# Fitting a minibinder to bacterial PyrR

A binder at this site on the bacterial bifunctional protein PyrR faces a mixed surface, where hydrophobic side chains from a helix, a strand and nearby loops lie among arginines and acidic residues. Burying the former can release ordered water, but burying a charge without a partner is costly. The structures and outcomes described here all come from computation, and none has been checked by experiment.

Target sequence: MEQLLKAADFPAAIKDLALKIAEKETDFSNVAFVGIHTRGIPLANRLYDLFHKEDKKVLRGMLDINLYRDDLSESADKPILKETKIDFNLNDKIVYLVDDVLYTGRTIRAAMDAIFDLGRPRAVHLVVMAKRLGRELPIDTDLVALDVKTKPTDNVKVKFTETDDMDDITVLEAGEY

Starting binder, 78 residues: SRLDIIYDLLEFLLMRPSKKAKKIIKEKVKEYGDNISKEEAVKLTVEIYKELKENGIYLFGGMEPNEEFVESLKRYFR

Folding the sequences together gives this model.
């Protein structure tokens, strides 16, 4: 196990993500952070709070993707029914899908399918705390706090105080997880 | 076919492709016959991505295709 990012480093890393996004956008009332249940919600909330602190009134939502997963057998052992909460019109919005780790891309594909059922955004971007090797779909982003270039079999675990009682990014080798 | 796969992938990722984006994709895809190799499909997808970006049509925050993106395409076309 190797710690890649300590709790003390999270505020600066997340602020850097927020600054990168702010440089790309001019009309923040049409920008929405949509956290993918459950692991994307803490980062989405922190980004939302940073923008609102600067009077940039972005929108916020939560998205349940369980009905859109293309491999329900891997997730069906413990079906998780969460609430999608998007209290605004998605049409013509610039959506930033937020998750903790980008791995295969399957979660993001499911999220895009779910978004398509709800409306037609102008654009969809992806924001993650970490990305790792092992992509199965051509889905990627440079809005990432930590690009982890380790073995494809290594696991990357992101922890948030909101869900795990601490902020942390660690690498776990195959025998450790 | 692999050309259909490319077309469907890019239209999916754009979510709301403009007429300009659709035209770019169609014109690039039409340059090839139906029996495109995996290697040709990967190269074509990267070319289309780059041309979309040159025309102000961005995927993935406008990132440049890197080795990881190319490898993911190779796996996608298996």

Each mutant is compared with the reference, the best design so far, which at first is the starting binder.

## M to L at position 15 and Y to K at position 58

Both replacements fall in binder loops. M15 lies against target M112, I115, F116, P121 and V124, while Y58 has no stable contact with PyrR. Predicted affinity is much higher, and this mutant becomes the reference.

L15 keeps M112 and F116, and K58 has no steady partner. The binder shifts: its F12 gains target I139, and its F60 gains I108 and V124. Meanwhile binder M63 leaves target T141 and D142, and binder E68 loses its salt bridge to R135. Better seating of the phenylalanines may explain the gain, but neither replacement can be credited alone.

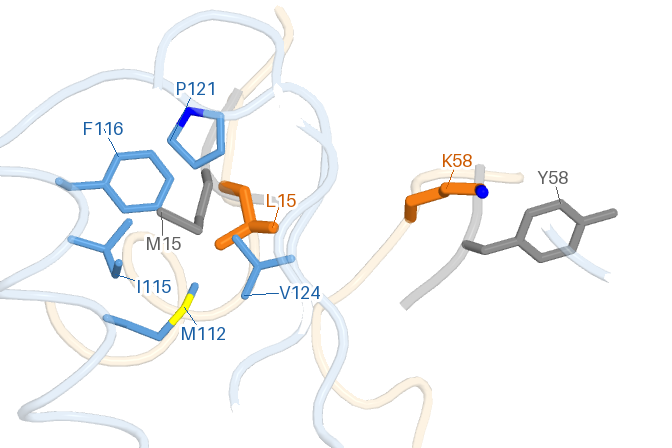
The M15L and Y58K mutant near target M112, I115, F116, P121 and V124, with old side chains gray, new ones orange and target residues blue. Each close-up shows one of several predicted models, with close polar atoms joined by dashes; the text counts only contacts that most of the models share.

## L to M at position 15 and F to H at position 60

In the reference, L15 touches target M112 and F116, and the loop residue F60 sits against I108, M112, V124 and I139. The mutant ranks far lower and is set aside.

M15 keeps the leucine's partners and adds V124, but H60 touches only M112 and A123. New backbone hydrogen bonds, from binder G61 to target D140 and binder M63 to P138, do not compensate. Polar histidine probably suits this hydrophobic patch poorly, though methionine may share the blame.

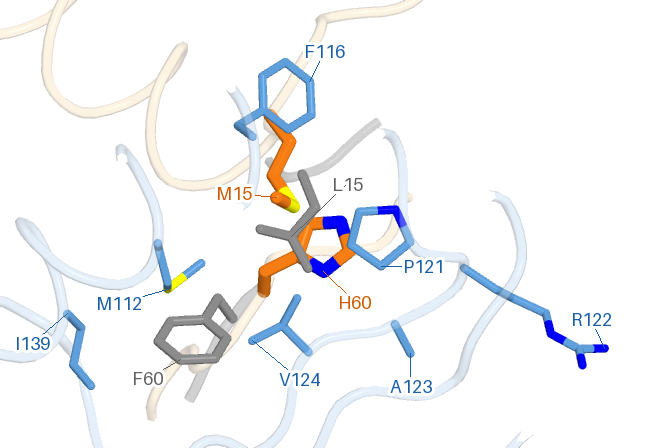
F60H and L15M, shown with target M112, F116, P121 to V124, and I139.

## V to I at position 42

V42, in the binder's third helix, makes no lasting contact with the target. Computed binding goes up, so I42 is carried forward. Isoleucine also stays off the interface. Its extra carbon might improve packing within the binder, but the contacts offer no explanation.

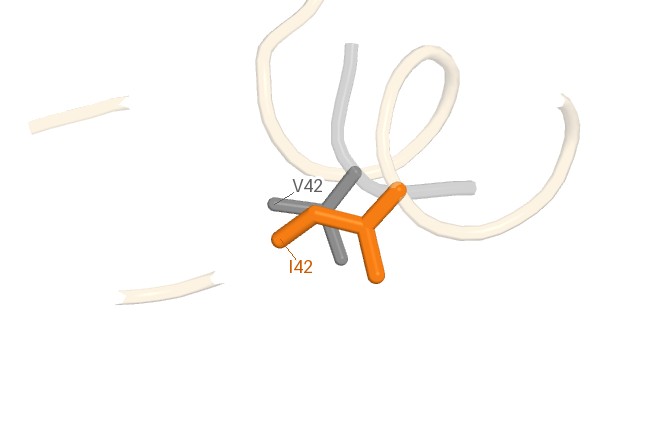
V42I, with no target residue close enough to draw.

## S to Y at position 72

S72 is a small residue in the binder's fourth helix, resting against target R135 and L137. With tyrosine, predicted affinity is much lower, and serine stays. The mutant has no reliably modelled binding position, possibly because the helix lies too close to the target loop to admit a ring.

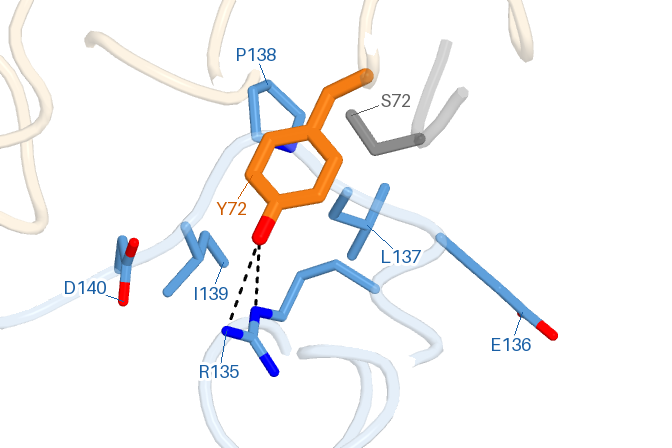
S72Y beside the target stretch from R135 to D140.

## P to D at position 17

The binder's loop residue P17 has no regular partner on PyrR. The mutant ranks about level with the reference, which is kept. D17 finds no partner either, suggesting that neither proline's rigidity nor an added negative charge matters much here.

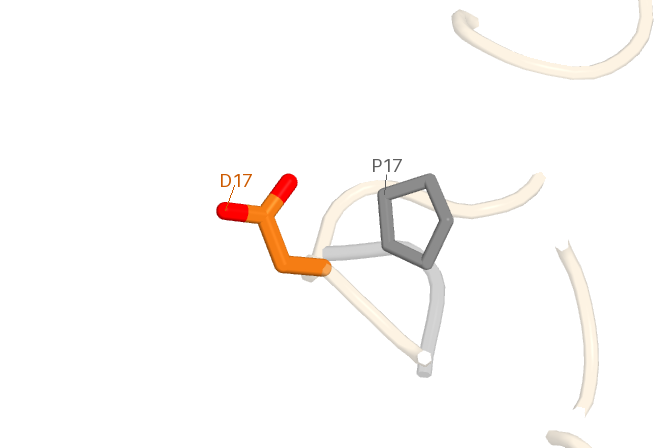
P17D, with no target residue near enough to show.

## I to E at position 5

I5 belongs to the binder's first helix and does not consistently touch the target. This mutant ranks higher and becomes the reference. E5 forms no steady contact, so the reason is uncertain. Glutamate may suit a solvent-facing helix position, or be drawn from a distance to the target's arginines.

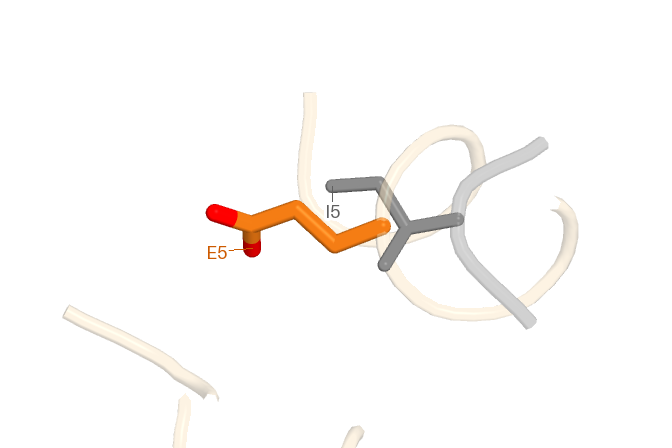
I5E, which has no target residue within drawing range.

## E to Q at position 71

E71, on the binder's fourth helix, only grazes target R135. Computed binding is essentially unchanged, and glutamate remains. Q71 grazes the same arginine, while binder L13 picks up target P138. The charge at position 71 seems to contribute little, despite the nearby arginine.

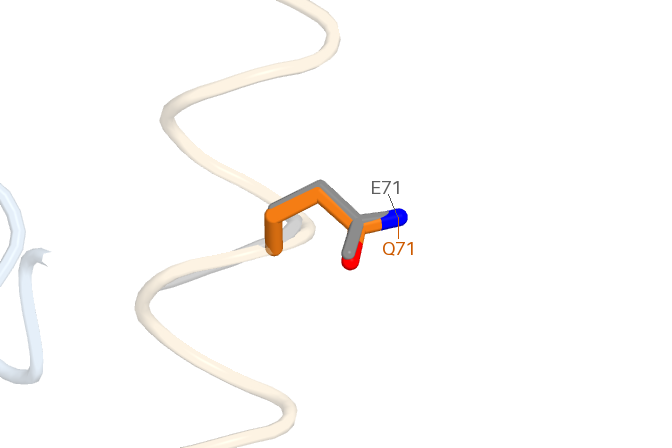
E71Q, with no target residue drawn because none is close enough.

## L to H at position 13

From the binder's first helix, L13 brushes target P138 and I139. Computed binding goes down sharply, and the replacement is dropped.

H13 presses more closely on both residues, binder F60 gains target H125, and binder G61 forms a backbone hydrogen bond with D140. Added contact is not necessarily favorable: a polar ring may pay to shed water against nonpolar neighbors, or disturb the binder's own packing.

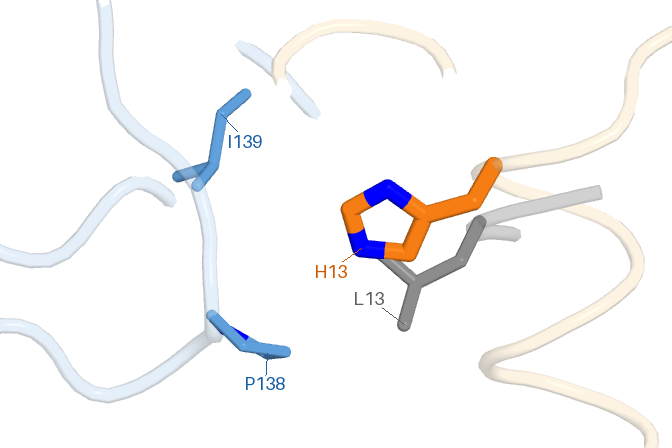
L13H next to target P138 and I139.

## L to I at position 15

Binder L15 rests on target M112 and F116. Predicted affinity hardly moves with isoleucine, so leucine is retained. I15 has the same partners, which suggests that this patch accepts either branching pattern in a hydrophobic side chain of this size.

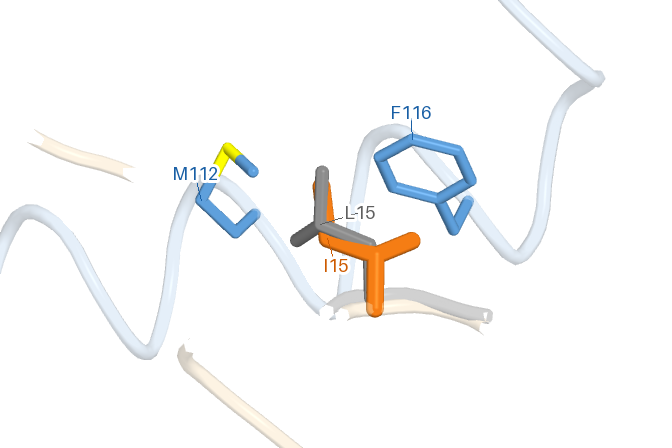
L15I with target M112 and F116.

## L to S at position 73

L73, in the binder's fourth helix, lies against target P138. The serine mutant ranks far below the reference and is not kept. S73 has no stable target contact. A proline ring offers a nonpolar face, which serine is probably too short and polar to cover.

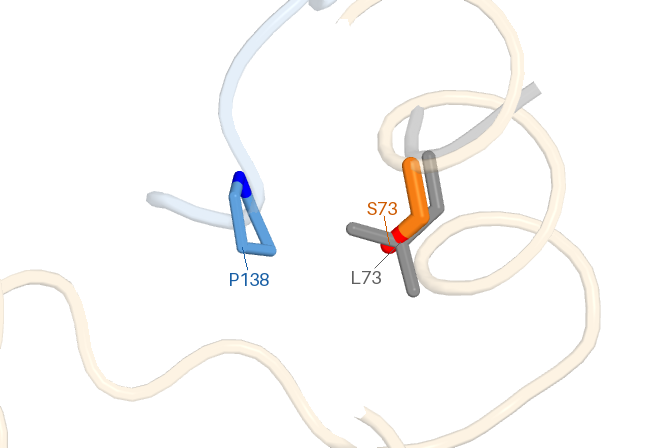
L73S and target P138.

## F to G at position 60

Binder F60 spans target I108, M112, V124 and I139. Predicted affinity is far lower with glycine, and the reference stands.

G60 merely skims P138 and I139. Binder L13 gains target P138 and binder L15 gains V124, without rescuing the mutant. This lone replacement shows that position 60 matters, probably because the ring fills a hydrophobic hollow, although glycine may also loosen the loop. That fits the earlier result with histidine.

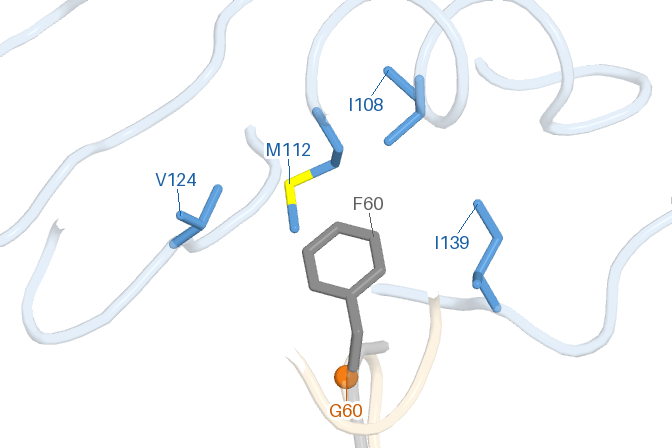
F60G among target I108, M112, V124 and I139.

## S to F at position 72

In the current reference, binder S72 contacts target R135. Computed binding goes down steeply with phenylalanine, so serine is kept, and no dependable arrangement of the complex emerges. Phenylalanine lacks tyrosine's hydroxyl yet fares similarly, pointing to bulk as the likely problem.

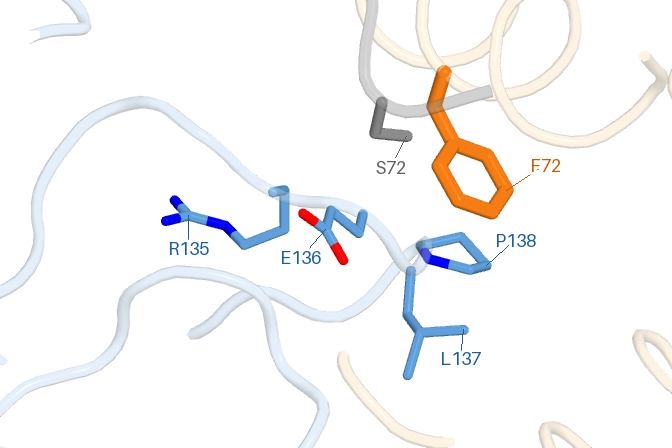
S72F alongside target R135, E136, L137 and P138.

## L to Y at position 13 and R to D at position 75

Binder L13 lightly touches target P138 and I139. R75, on the binder's fourth helix, lies along target G134 and E136 and hydrogen-bonds to the backbone of R135. The mutant ranks much lower and is discarded.

Its placement on PyrR is too uncertain to assign contacts. Aspartate cannot donate arginine's hydrogen bond and might repel target E136, while tyrosine, like histidine, may fit position 13 poorly. Either could be responsible.

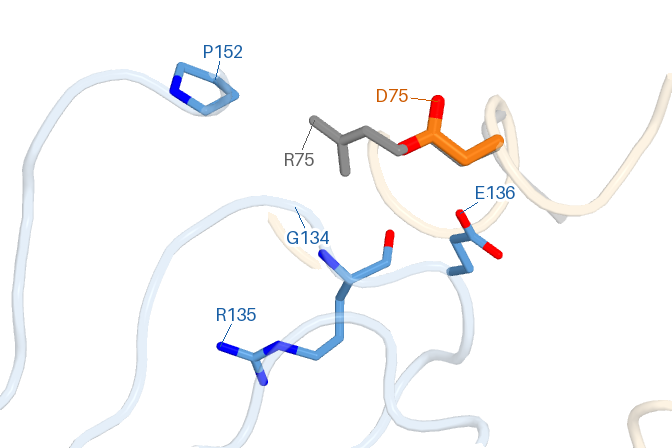
R75D, with the mutant overlaid on the earlier design's pose, near target G134, R135, E136 and P152.

## R to Q at position 16 and S to Q at position 72

Binder R16 sits in a loop near the like-charged target R120, and binder S72 touches R135. Predicted affinity is substantially lower, leaving the reference in place.

Q16 settles against R120. Q72 contacts R135, L137 and P138 and hydrogen-bonds to the backbone of I139. Binder F12 gains target L137, while binder R75 loses G134. These mostly attractive-looking changes do not explain the large loss. Crowding at position 72 would fit the aromatic mutants, but the replacement at 16 could also contribute.

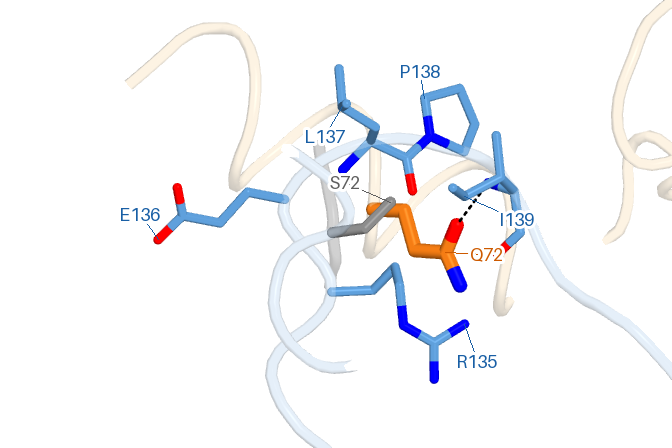
S72Q with the target loop from R135 to I139.

## M to L at position 63 and Y to D at position 76

The binder's loop residue M63 lies across target P138, I139 and D140, and Y76 in its fourth helix covers L137. Computed binding goes down greatly, and neither replacement is kept.

The mutant cannot be positioned with confidence. Aspartate would put a charge against a leucine, and branched L63 may lack methionine's reach and flexibility. Their effects cannot be separated.

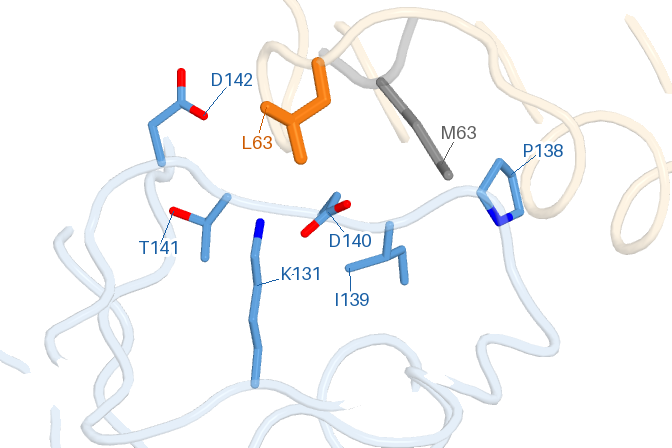
M63L near target K131 and P138 through D142.

## M to F at position 63 and Y to D at position 76

Again the starting point is binder M63 on target P138, I139 and D140, with binder Y76 on L137. This mutant ranks far lower, and the reference is unchanged.

Here too the bound arrangement is unresolved. D76 is common to both pairs and is the simplest suspect, but it is never tested alone, and position 63 might dislike both leucine and phenylalanine.

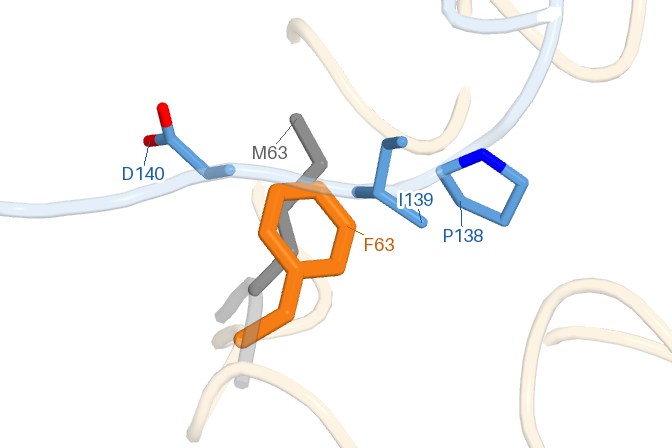
M63F, with the mutant superimposed on the earlier design's pose, beside target P138, I139 and D140.

## The resulting design

The best design carries I to E at position 5, M to L at position 15, V to I at position 42 and Y to K at position 58. It ranks far above the start, and its interface is predicted with confidence.

Final sequence: SRLDEIYDLLEFLLLRPSKKAKKIIKEKVKEYGDNISKEEAIKLTVEIYKELKENGIKLFGGMEPNEEFVESLKRYFR

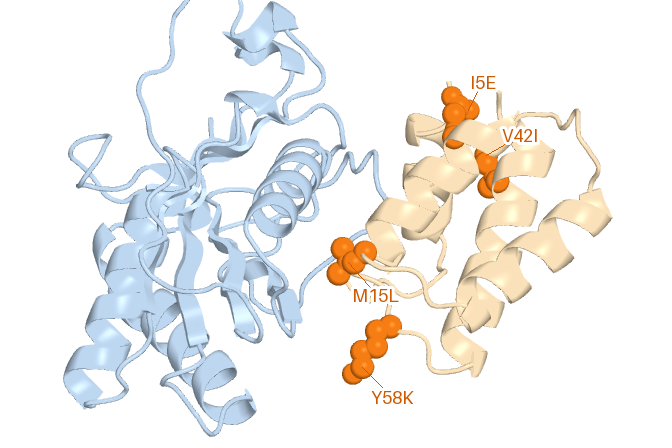
The whole final complex, with the target pale blue, the binder pale orange and side chains that differ from the start as orange spheres.

## What PyrR asks of a binder

The predictions favor hydrophobic coverage of two adjoining areas. On target I108, M112, F116, V124 and I139, they favor a large nonpolar ring at binder position 60 and leucine or isoleucine at 15. Binder F12 also lies here, though it is never varied.

Along the target loop from G134 to D140, they favor leucine at binder positions 13 and 73 and a small residue at 72. Binder L9 and F69, both untested, help cover target P138. Binder M63, R75 and Y76 seem worth keeping for their packing and for R75's hydrogen bond, although that evidence comes only from paired replacements.

The models argue against bulk at binder position 72, polar rings at 13, and small or polar residues at 60 and 73. More tentatively, they disfavor aspartate at 75 or 76. Positions 17 and 71 tolerate the charge changes tried, and away from the interface the predictions favor E5 and I42, for reasons the contacts do not reveal.